# Editing an antibody Fv against HypC

The target was HypC from Synechocystis sp., a small hydrogenase maturation factor. Its binding site lay mainly across strands and their connecting loops, with a helical stretch alongside.

Target sequence: MCLALPGQVVSLMPNSDPLLLTGKVSFGGIIKTISLAYVPEVKVGDYVIVHVGFAISIVDEEAAQETLIDLAEMGV

Starting Fv: VH: QVQLVQSGAEVKKPGASVKVSCKASGYTSNDLGINWMRQAPGQGLEWMGWINIDSGVTTYADKFQGRVTFTLDTSISTAYMELSRLRSDDTAVYYCARDDVDDDVLQLDKWGQGTLVTVSS VL: DVVMTQSPLSLPVTLGQPASISCRSSQSLLLLGIYNLLHWYLQKPGQSPQLLIYLASNRAWGVPDRFSGSGSGTDFTLKISRVEAEDVGVYYCMQILSPRLTFGQGTKLEIK

In silico complex, binder last:
Amino acid sequence: MCLALPGQVVSLMPNSDPLLLTGKVSFGGIIKTISLAYVPEVKVGDYVIVHVGFAISIVDEEAAQETLIDLAEMGV
Amino acid sequence: QVQLVQSGAEVKKPGASVKVSCKASGYTSNDLGINWMRQAPGQGLEWMGWINIDSGVTTYADKFQGRVTFTLDTSISTAYMELSRLRSDDTAVYYCARDDVDDDVLQLDKWGQGTLVTVSS
Amino acid sequence: DVVMTQSPLSLPVTLGQPASISCRSSQSLLLLGIYNLLHWYLQKPGQSPQLLIYLASNRAWGVPDRFSGSGSGTDFTLKISRVEAEDVGVYYCMQILSPRLTFGQGTKLEIK
Repeated sequence: MCLALPGQVVSLMPNSDPLLLTGKVSFGGIIKTISLAYVPEVKVGDYVIVHVGFAISIVDEEAAQETLIDLAEMGV
Repeated sequence: QVQLVQSGAEVKKPGASVKVSCKASGYTSNDLGINWMRQAPGQGLEWMGWINIDSGVTTYADKFQGRVTFTLDTSISTAYMELSRLRSDDTAVYYCARDDVDDDVLQLDKWGQGTLVTVSS
Repeated sequence: DVVMTQSPLSLPVTLGQPASISCRSSQSLLLLGIYNLLHWYLQKPGQSPQLLIYLASNRAWGVPDRFSGSGSGTDFTLKISRVEAEDVGVYYCMQILSPRLTFGQGTKLEIK
């Protein structure tokens, strides 16, 4: 079951079709390719909330780190 | 195969700056960034920060914020670490290491050979 | 910062005998119920650190099978089933949960 998981964008894979924009996102060092179509303004280094393989919002670093640590403490 | 070659040893006086280079044989799509660590004589490893290869975005450990700067020259596949206002307790071996994402996991599997920086009056 | 605490800090071992090194983190490193975000490194005398174990239990390429890692959450163990002379050096655990990476203090393994 996918969670709404915070991660940091570490690279972008530009596409001429913005609906196909993807990037690599790091979740505590676990790297996944994520659709960035819903956040086309995103930059490398930004933190995003990911749900069902899509970045759905951009968040600040502090909020993302607190959430990631809390999820690790819960075993999720 | 990526190799990291660092610049040679340096002797500096307190108050000076040092710039250490870290040249890679090339970066691949799996290389995300360069981490910098240091190790004082007889001590453990200490992380100094990280720079993203694609964007140049940096993160510095709080201890070094304001004194350290990481830069890149991608045309020659070289990262730099500059540490200013040197003190005698900055004497250490400085290492660069790449982020490796084998198995989609961020690793430090390749390290430079280290650069000894000695700060003495 | 995530604090990593190793024990023992000094580990004299007779050649051919087993060795065990503990690493404890100040907070859980278990992400998504499956990833233990902890690596082990060996720094042999005069060398740069080399990766031994990633994600708590996976041996890095070329690492002999006498090295094994275990543990979960906050408590982790590196074991060497039979110590060889080439295993001398300082062992470090490192957490990757936080992008602000932190290391344990190191465990110096020596042949006695």

All structures described here, and all gains, losses and neutral effects, were computational estimates rather than measurements. Residues are numbered sequentially along each chain, not by an antibody scheme. Each candidate was built from and compared with the current lead, initially the starting Fv.

## Light-chain P to H at position 99

Light-chain P99, in CDR-L3, rested against target Q65. When histidine replaced it, predicted binding persisted essentially unchanged, and the edit was set aside.

The histidine kept that contact, reached target Q8 and hydrogen-bonded to target Y47. Polar groups must shed water to pair up, which may have offset the new bond.

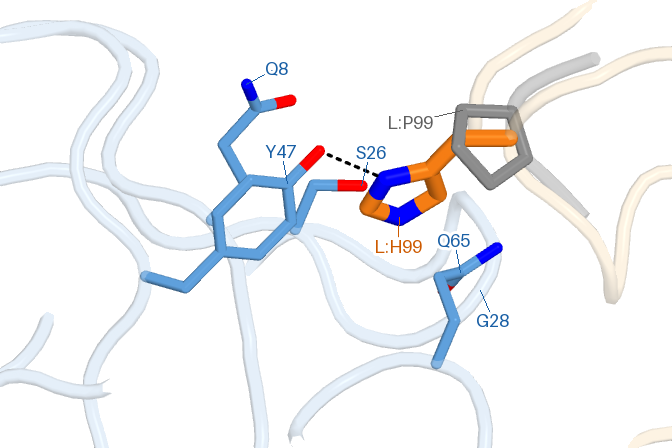
Light-chain P to H at position 99, with the old side chain gray, the new one orange and target Q8, S26, G28, Y47 and Q65 blue. Here and below, any dashes link polar atoms that lie close in one sampled model; the text goes by what most predictions agree on, which may be fewer bonds.

## Heavy-chain D to G at position 104 and light-chain G to P at position 33

Both original residues made backbone hydrogen bonds, heavy-chain D104 with target I31 and light-chain G33 with target G75. Compared with the current lead, the pair produced looser predicted binding and was dropped.

No reliable bound arrangement emerged. Glycine could have loosened CDR-H3, while proline restricts the backbone and lacks an amide hydrogen, so either edit might have been responsible.

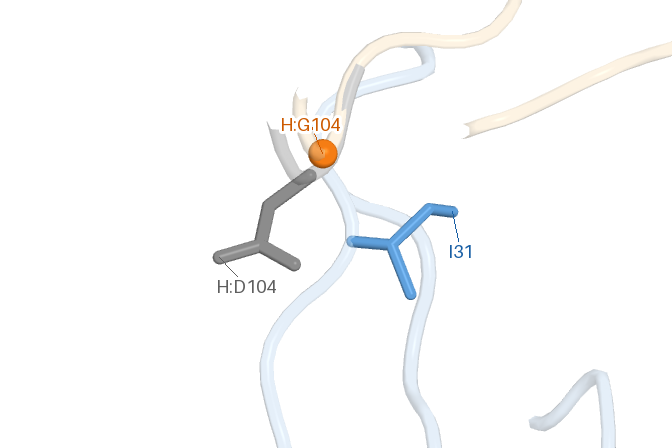
Heavy-chain D to G at position 104, with target I31.

## Heavy-chain D to E at position 104

This edit lengthened the CDR-H3 residue whose backbone paired with target I31. Versus the current lead, the candidate was predicted to bind about equally well and was not kept.

The backbone bond survived, and the longer side chain found no new partner, which probably explained the tie.

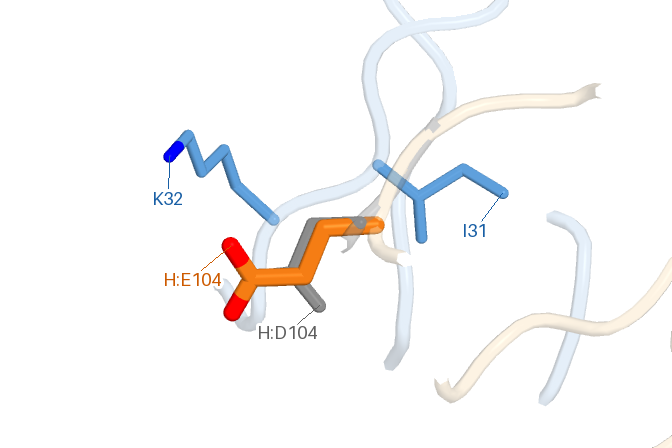
Heavy-chain D to E at position 104, with target I31 and K32.

## Light-chain L to F at position 30 and G to H at position 33

In CDR-L1, L30 grazed target L71, A72 and G75, while G33 bonded to the backbone of target G75. The edits appeared to have no effect on modelled binding and were left behind.

The phenylalanine stayed peripheral, and the histidine traded the backbone bond for contact with target M1. Neighbouring contacts came and went, plausibly cancelling out.

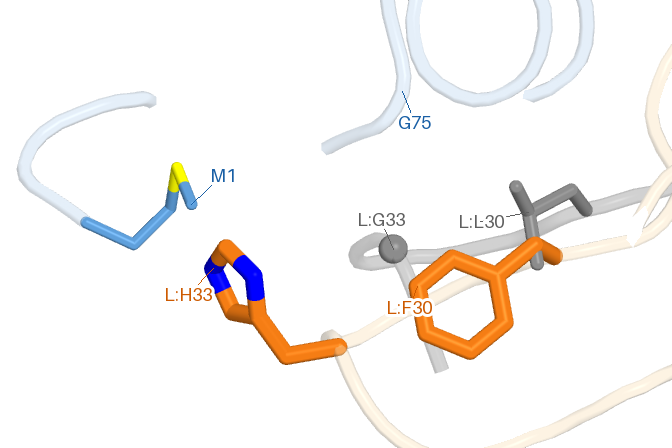
Light-chain L to F at position 30 and G to H at position 33, with target M1 and G75.

## Light-chain I to D at position 96

Light-chain I96, in CDR-L3, only brushed target G28 and G29. Given aspartate there, predicted binding dropped sharply, and the current lead stood.

The complex could not be modelled with confidence, so contacts offered no explanation. The isoleucine may have supported the binder's own loops in a setting unsuited to charge.

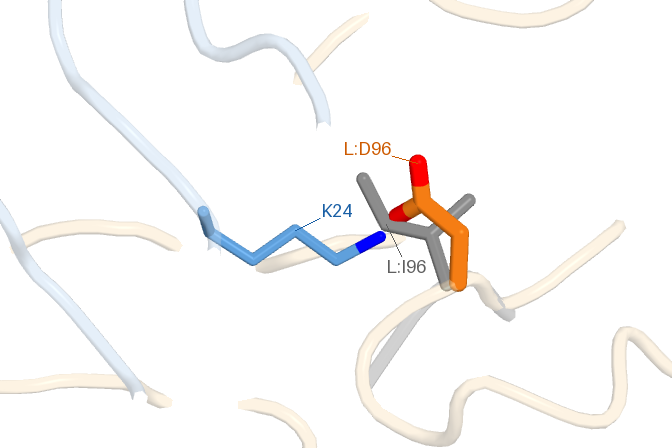
Light-chain I to D at position 96, with the old binder laid onto the new pose and target K24 drawn.

## Heavy-chain S to A at position 55 and D to E at position 104

Heavy-chain S55, in CDR-H2, lay against target V44, and heavy-chain D104 paired with the backbone of target I31. When both edits were applied, computed binding strengthened, and this candidate became the current lead.

The alanine offered target V44 a nonpolar neighbour, while the glutamate kept the backbone bond and added a salt bridge to target K32. Heavy-chain D54 also met target S11. Since the glutamate alone had been neutral, the gain probably needed the alanine, either by itself or in combination.

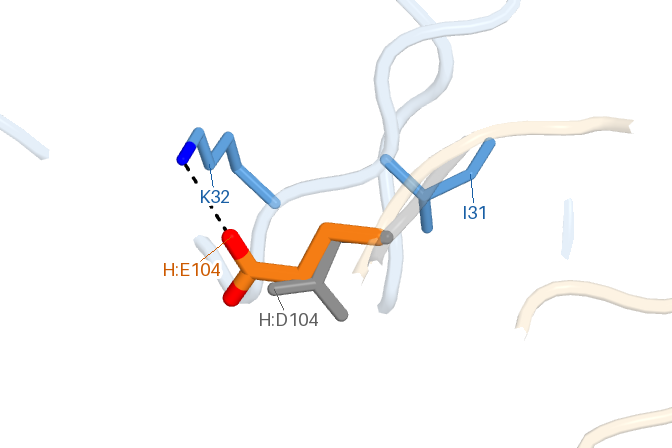
Heavy-chain D to E at position 104, with target I31 and K32.

## Light-chain I to N at position 96 and L to V at position 97

Light-chain I96 now touched target G28, and light-chain L97 leaned on target L68, I69 and A72. Compared with the current lead, these edits produced weaker predicted binding and were discarded.

The asparagine made a backbone bond to target G29, but the shorter valine lost the leucine's partners, and heavy-chain L32 left target V10. Lost hydrophobic contact was a plausible cause, though the edits were not separated.

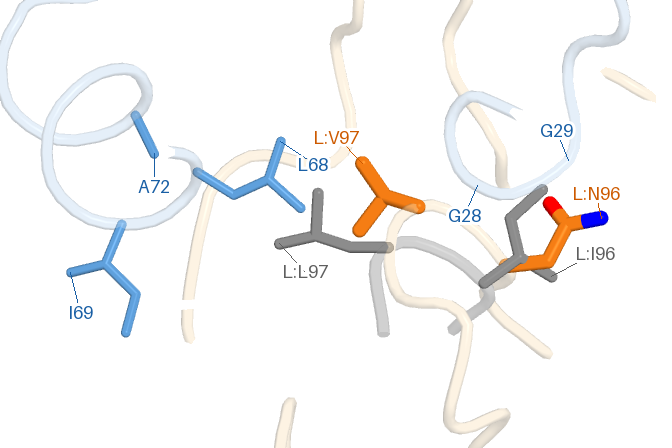
Light-chain I to N at position 96 and L to V at position 97, with target G28, G29, L68, I69 and A72.

## Heavy-chain D to Q at position 102 and light-chain P to H at position 99

Heavy-chain D102 had no lasting target partner, and light-chain P99 sat against target Q65. Versus the current lead, the candidate was expected to bind equally well and was not adopted.

The glutamine also went unpartnered. The histidine hydrogen-bonded to target Y47 and E61, again adding polar contacts without an evident benefit.

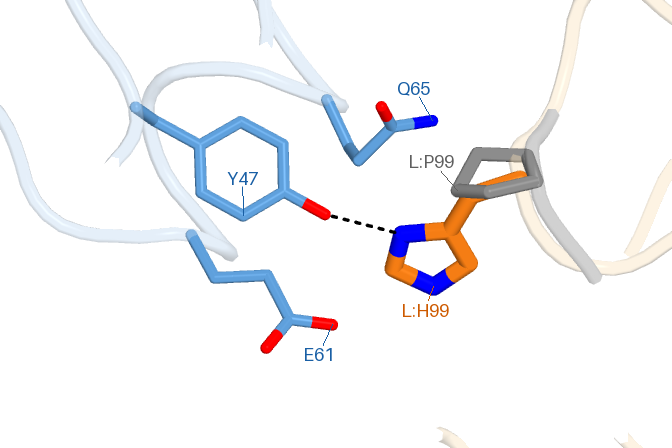
Light-chain P to H at position 99, with target Y47, E61 and Q65.

## Heavy-chain D to H at position 100 and light-chain P to H at position 99

Heavy-chain D100 made no consistent contact with the target, while light-chain P99 still met target Q65. The pair appeared to improve modelled binding slightly, and both edits entered the current lead.

Light-chain H99 hydrogen-bonded to target Q8 and Y47, and heavy-chain N30 gained a bond to target K24. Heavy-chain H100 had no steady partner. Removing a charge from the acidic CDR-H3 may have helped indirectly, but that edit was never tested alone.

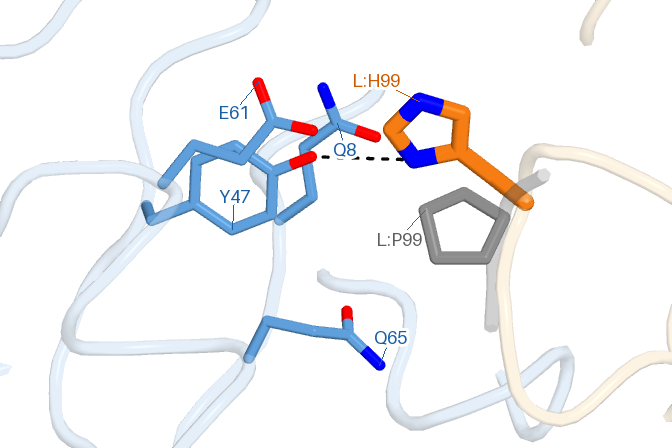
Light-chain P to H at position 99, with target Q8, Y47, E61 and Q65.

## Heavy-chain E to Q at position 104 and light-chain H to L at position 99

Heavy-chain E104 held target I31 by its backbone and K32 by a salt bridge, and light-chain H99 bonded to target Q8 and Y47. Given both edits, predicted binding stayed level, so the current lead remained.

The glutamine kept the backbone bond and hydrogen-bonded to target K32, suggesting that charge was dispensable there. The leucine lost the histidine's bonds, perhaps offset by a new backbone bond between light-chain I96 and target G29.

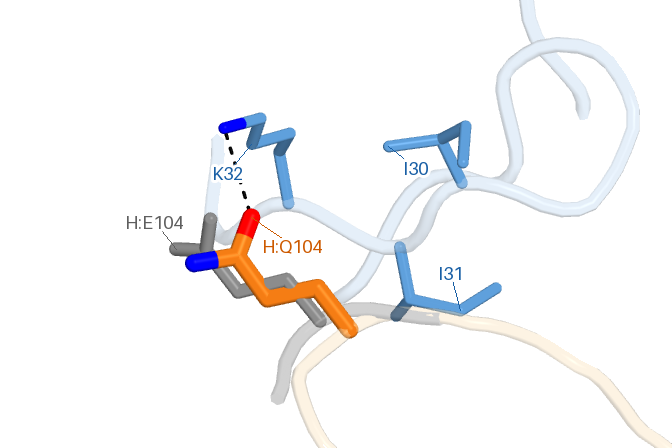
Heavy-chain E to Q at position 104, with target I30, I31 and K32.

## Heavy-chain N to F at position 52 and light-chain R to Y at position 100

Heavy-chain N52 hydrogen-bonded to the backbone of target V10, and light-chain R100 skimmed target E61. When the aromatic residues went in, computed binding weakened, and neither was retained.

The phenylalanine spread over target Q8, V10, V44 and G45 but could not make the hydrogen bond, while the tyrosine stayed marginal. Losing that bond, or the positive charge near target E61, may have outweighed the broader contact.

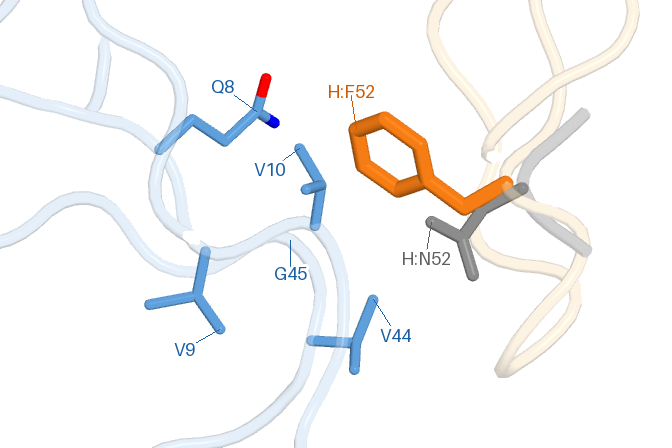
Heavy-chain N to F at position 52, with target Q8, V9, V10, V44 and G45.

## Heavy-chain H to V at position 100 and E to D at position 104

Heavy-chain H100 lacked a steady partner, whereas heavy-chain E104 engaged target I31 and K32. Compared with the current lead, the edits produced looser predicted binding and were rejected.

The aspartate kept the backbone bond but fell short of target K32, and heavy-chain hydrogen bonds to target K24 disappeared. Shorter reach may have mattered, although the valine, itself without steady contact, could have altered the loop.

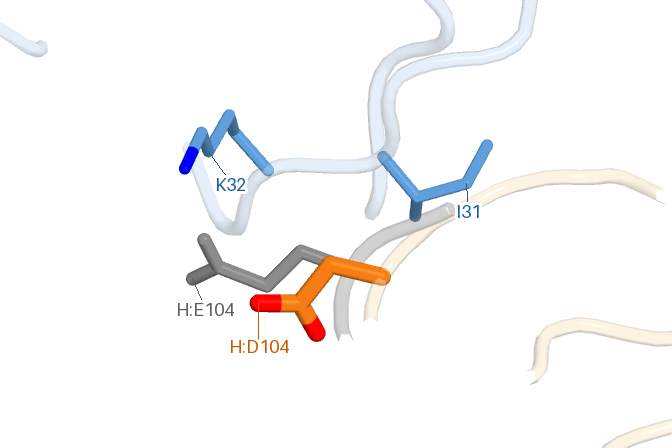
Heavy-chain E to D at position 104, with target I31 and K32.

## Heavy-chain D to E at position 54

Heavy-chain D54, in CDR-H2, rested on target S11. Versus the current lead, the candidate was predicted to bind better, and it took over that role.

The glutamate hydrogen-bonded to target S11 and to the backbone of target L12. This single edit preserved charge, so the extra methylene probably helped by bringing the carboxylate within reach of those donors.

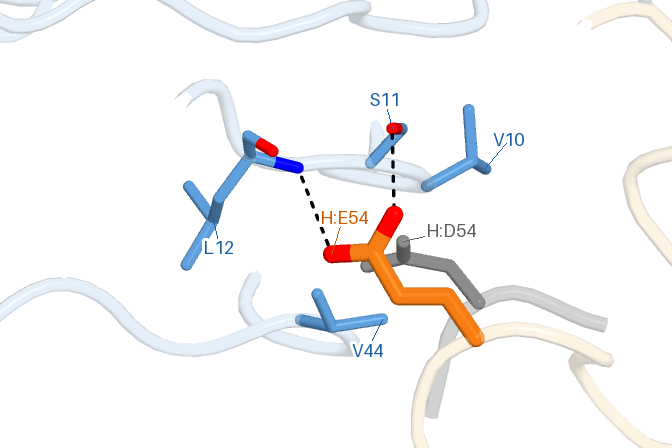
Heavy-chain D to E at position 54, with target V10, S11, L12 and V44.

## Heavy-chain D to Q at position 102 and light-chain L to F at position 97

Heavy-chain D102 still had no regular partner, and light-chain L97 touched target L68. The edits appeared to leave modelled binding unaffected and were not carried forward.

The phenylalanine contacted target L68 and A72, the glutamine remained free, and light-chain H99 swapped its bond to target Y47 for one to the backbone of target S26. The patch seemed to accept a larger hydrophobic group without rewarding it.

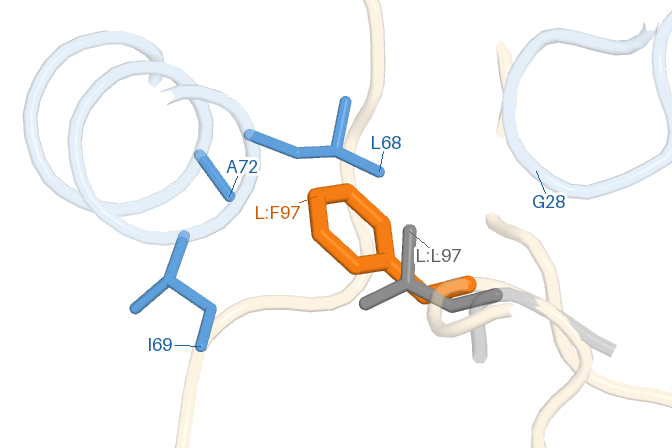
Light-chain L to F at position 97, with target G28, L68, I69 and A72.

## Heavy-chain V to F at position 57 and E to M at position 104

Heavy-chain V57 lightly met target V44 and G45, while heavy-chain E104 held target I31 and K32. Given these edits, predicted binding dropped, and the current lead was kept.

The phenylalanine settled against target Q8, V44 and G45. The methionine retained the backbone bond but lost target K32, and light-chain H99 parted from target Y47. Either the missing polar side chain or a shift caused by the bulky ring could have been the cause.

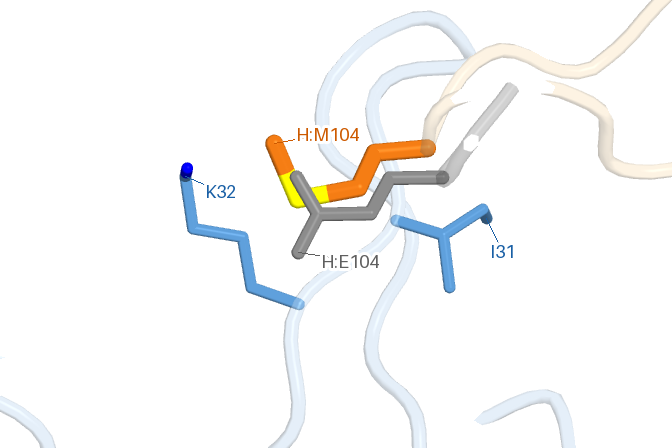
Heavy-chain E to M at position 104, with target I31 and K32.

## The final design

The best design was the candidate that introduced heavy-chain D to E at position 54. It also carried heavy-chain S to A at position 55, D to H at position 100 and D to E at position 104, plus light-chain P to H at position 99. It was predicted to bind far better than the starting Fv, with moderate confidence in the modelled interface.

Final Fv: VH: QVQLVQSGAEVKKPGASVKVSCKASGYTSNDLGINWMRQAPGQGLEWMGWINIEAGVTTYADKFQGRVTFTLDTSISTAYMELSRLRSDDTAVYYCARDHVDDEVLQLDKWGQGTLVTVSS VL: DVVMTQSPLSLPVTLGQPASISCRSSQSLLLLGIYNLLHWYLQKPGQSPQLLIYLASNRAWGVPDRFSGSGSGTDFTLKISRVEAEDVGVYYCMQILSHRLTFGQGTKLEIK

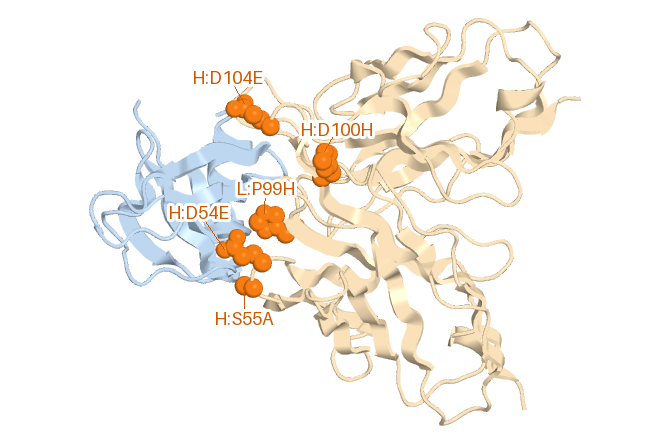
The final complex, with the target pale blue, the binder pale orange and side chains that differ from the start as orange spheres.

## What HypC wanted from a binder

The predictions favored backbone pairing of heavy-chain positions 104 and 106 with target I31 and G29, surrounded by hydrophobic contacts. Heavy-chain L32 and V101 covered target I31, and light-chain Y35, L37 and L55 covered target I30. Light-chain L31 and L97 met target L68, with phenylalanine also tolerated at light-chain position 97.

The clearest preference was for glutamate at heavy-chain position 54, reaching target S11 and L12. Paired edits gave weaker support for heavy-chain asparagine at 52, alanine at 55, histidine at 100 and a long polar side chain at 104, facing target K32. Light-chain R100 ended in a salt bridge with target E61, whereas light-chain position 99 seemed permissive.

The predictions argued most strongly against aspartate at light-chain position 96. They also disfavored combinations that put glycine and proline at backbone-bonding positions, shortened light-chain L97, or exchanged polar anchors for hydrophobic bulk.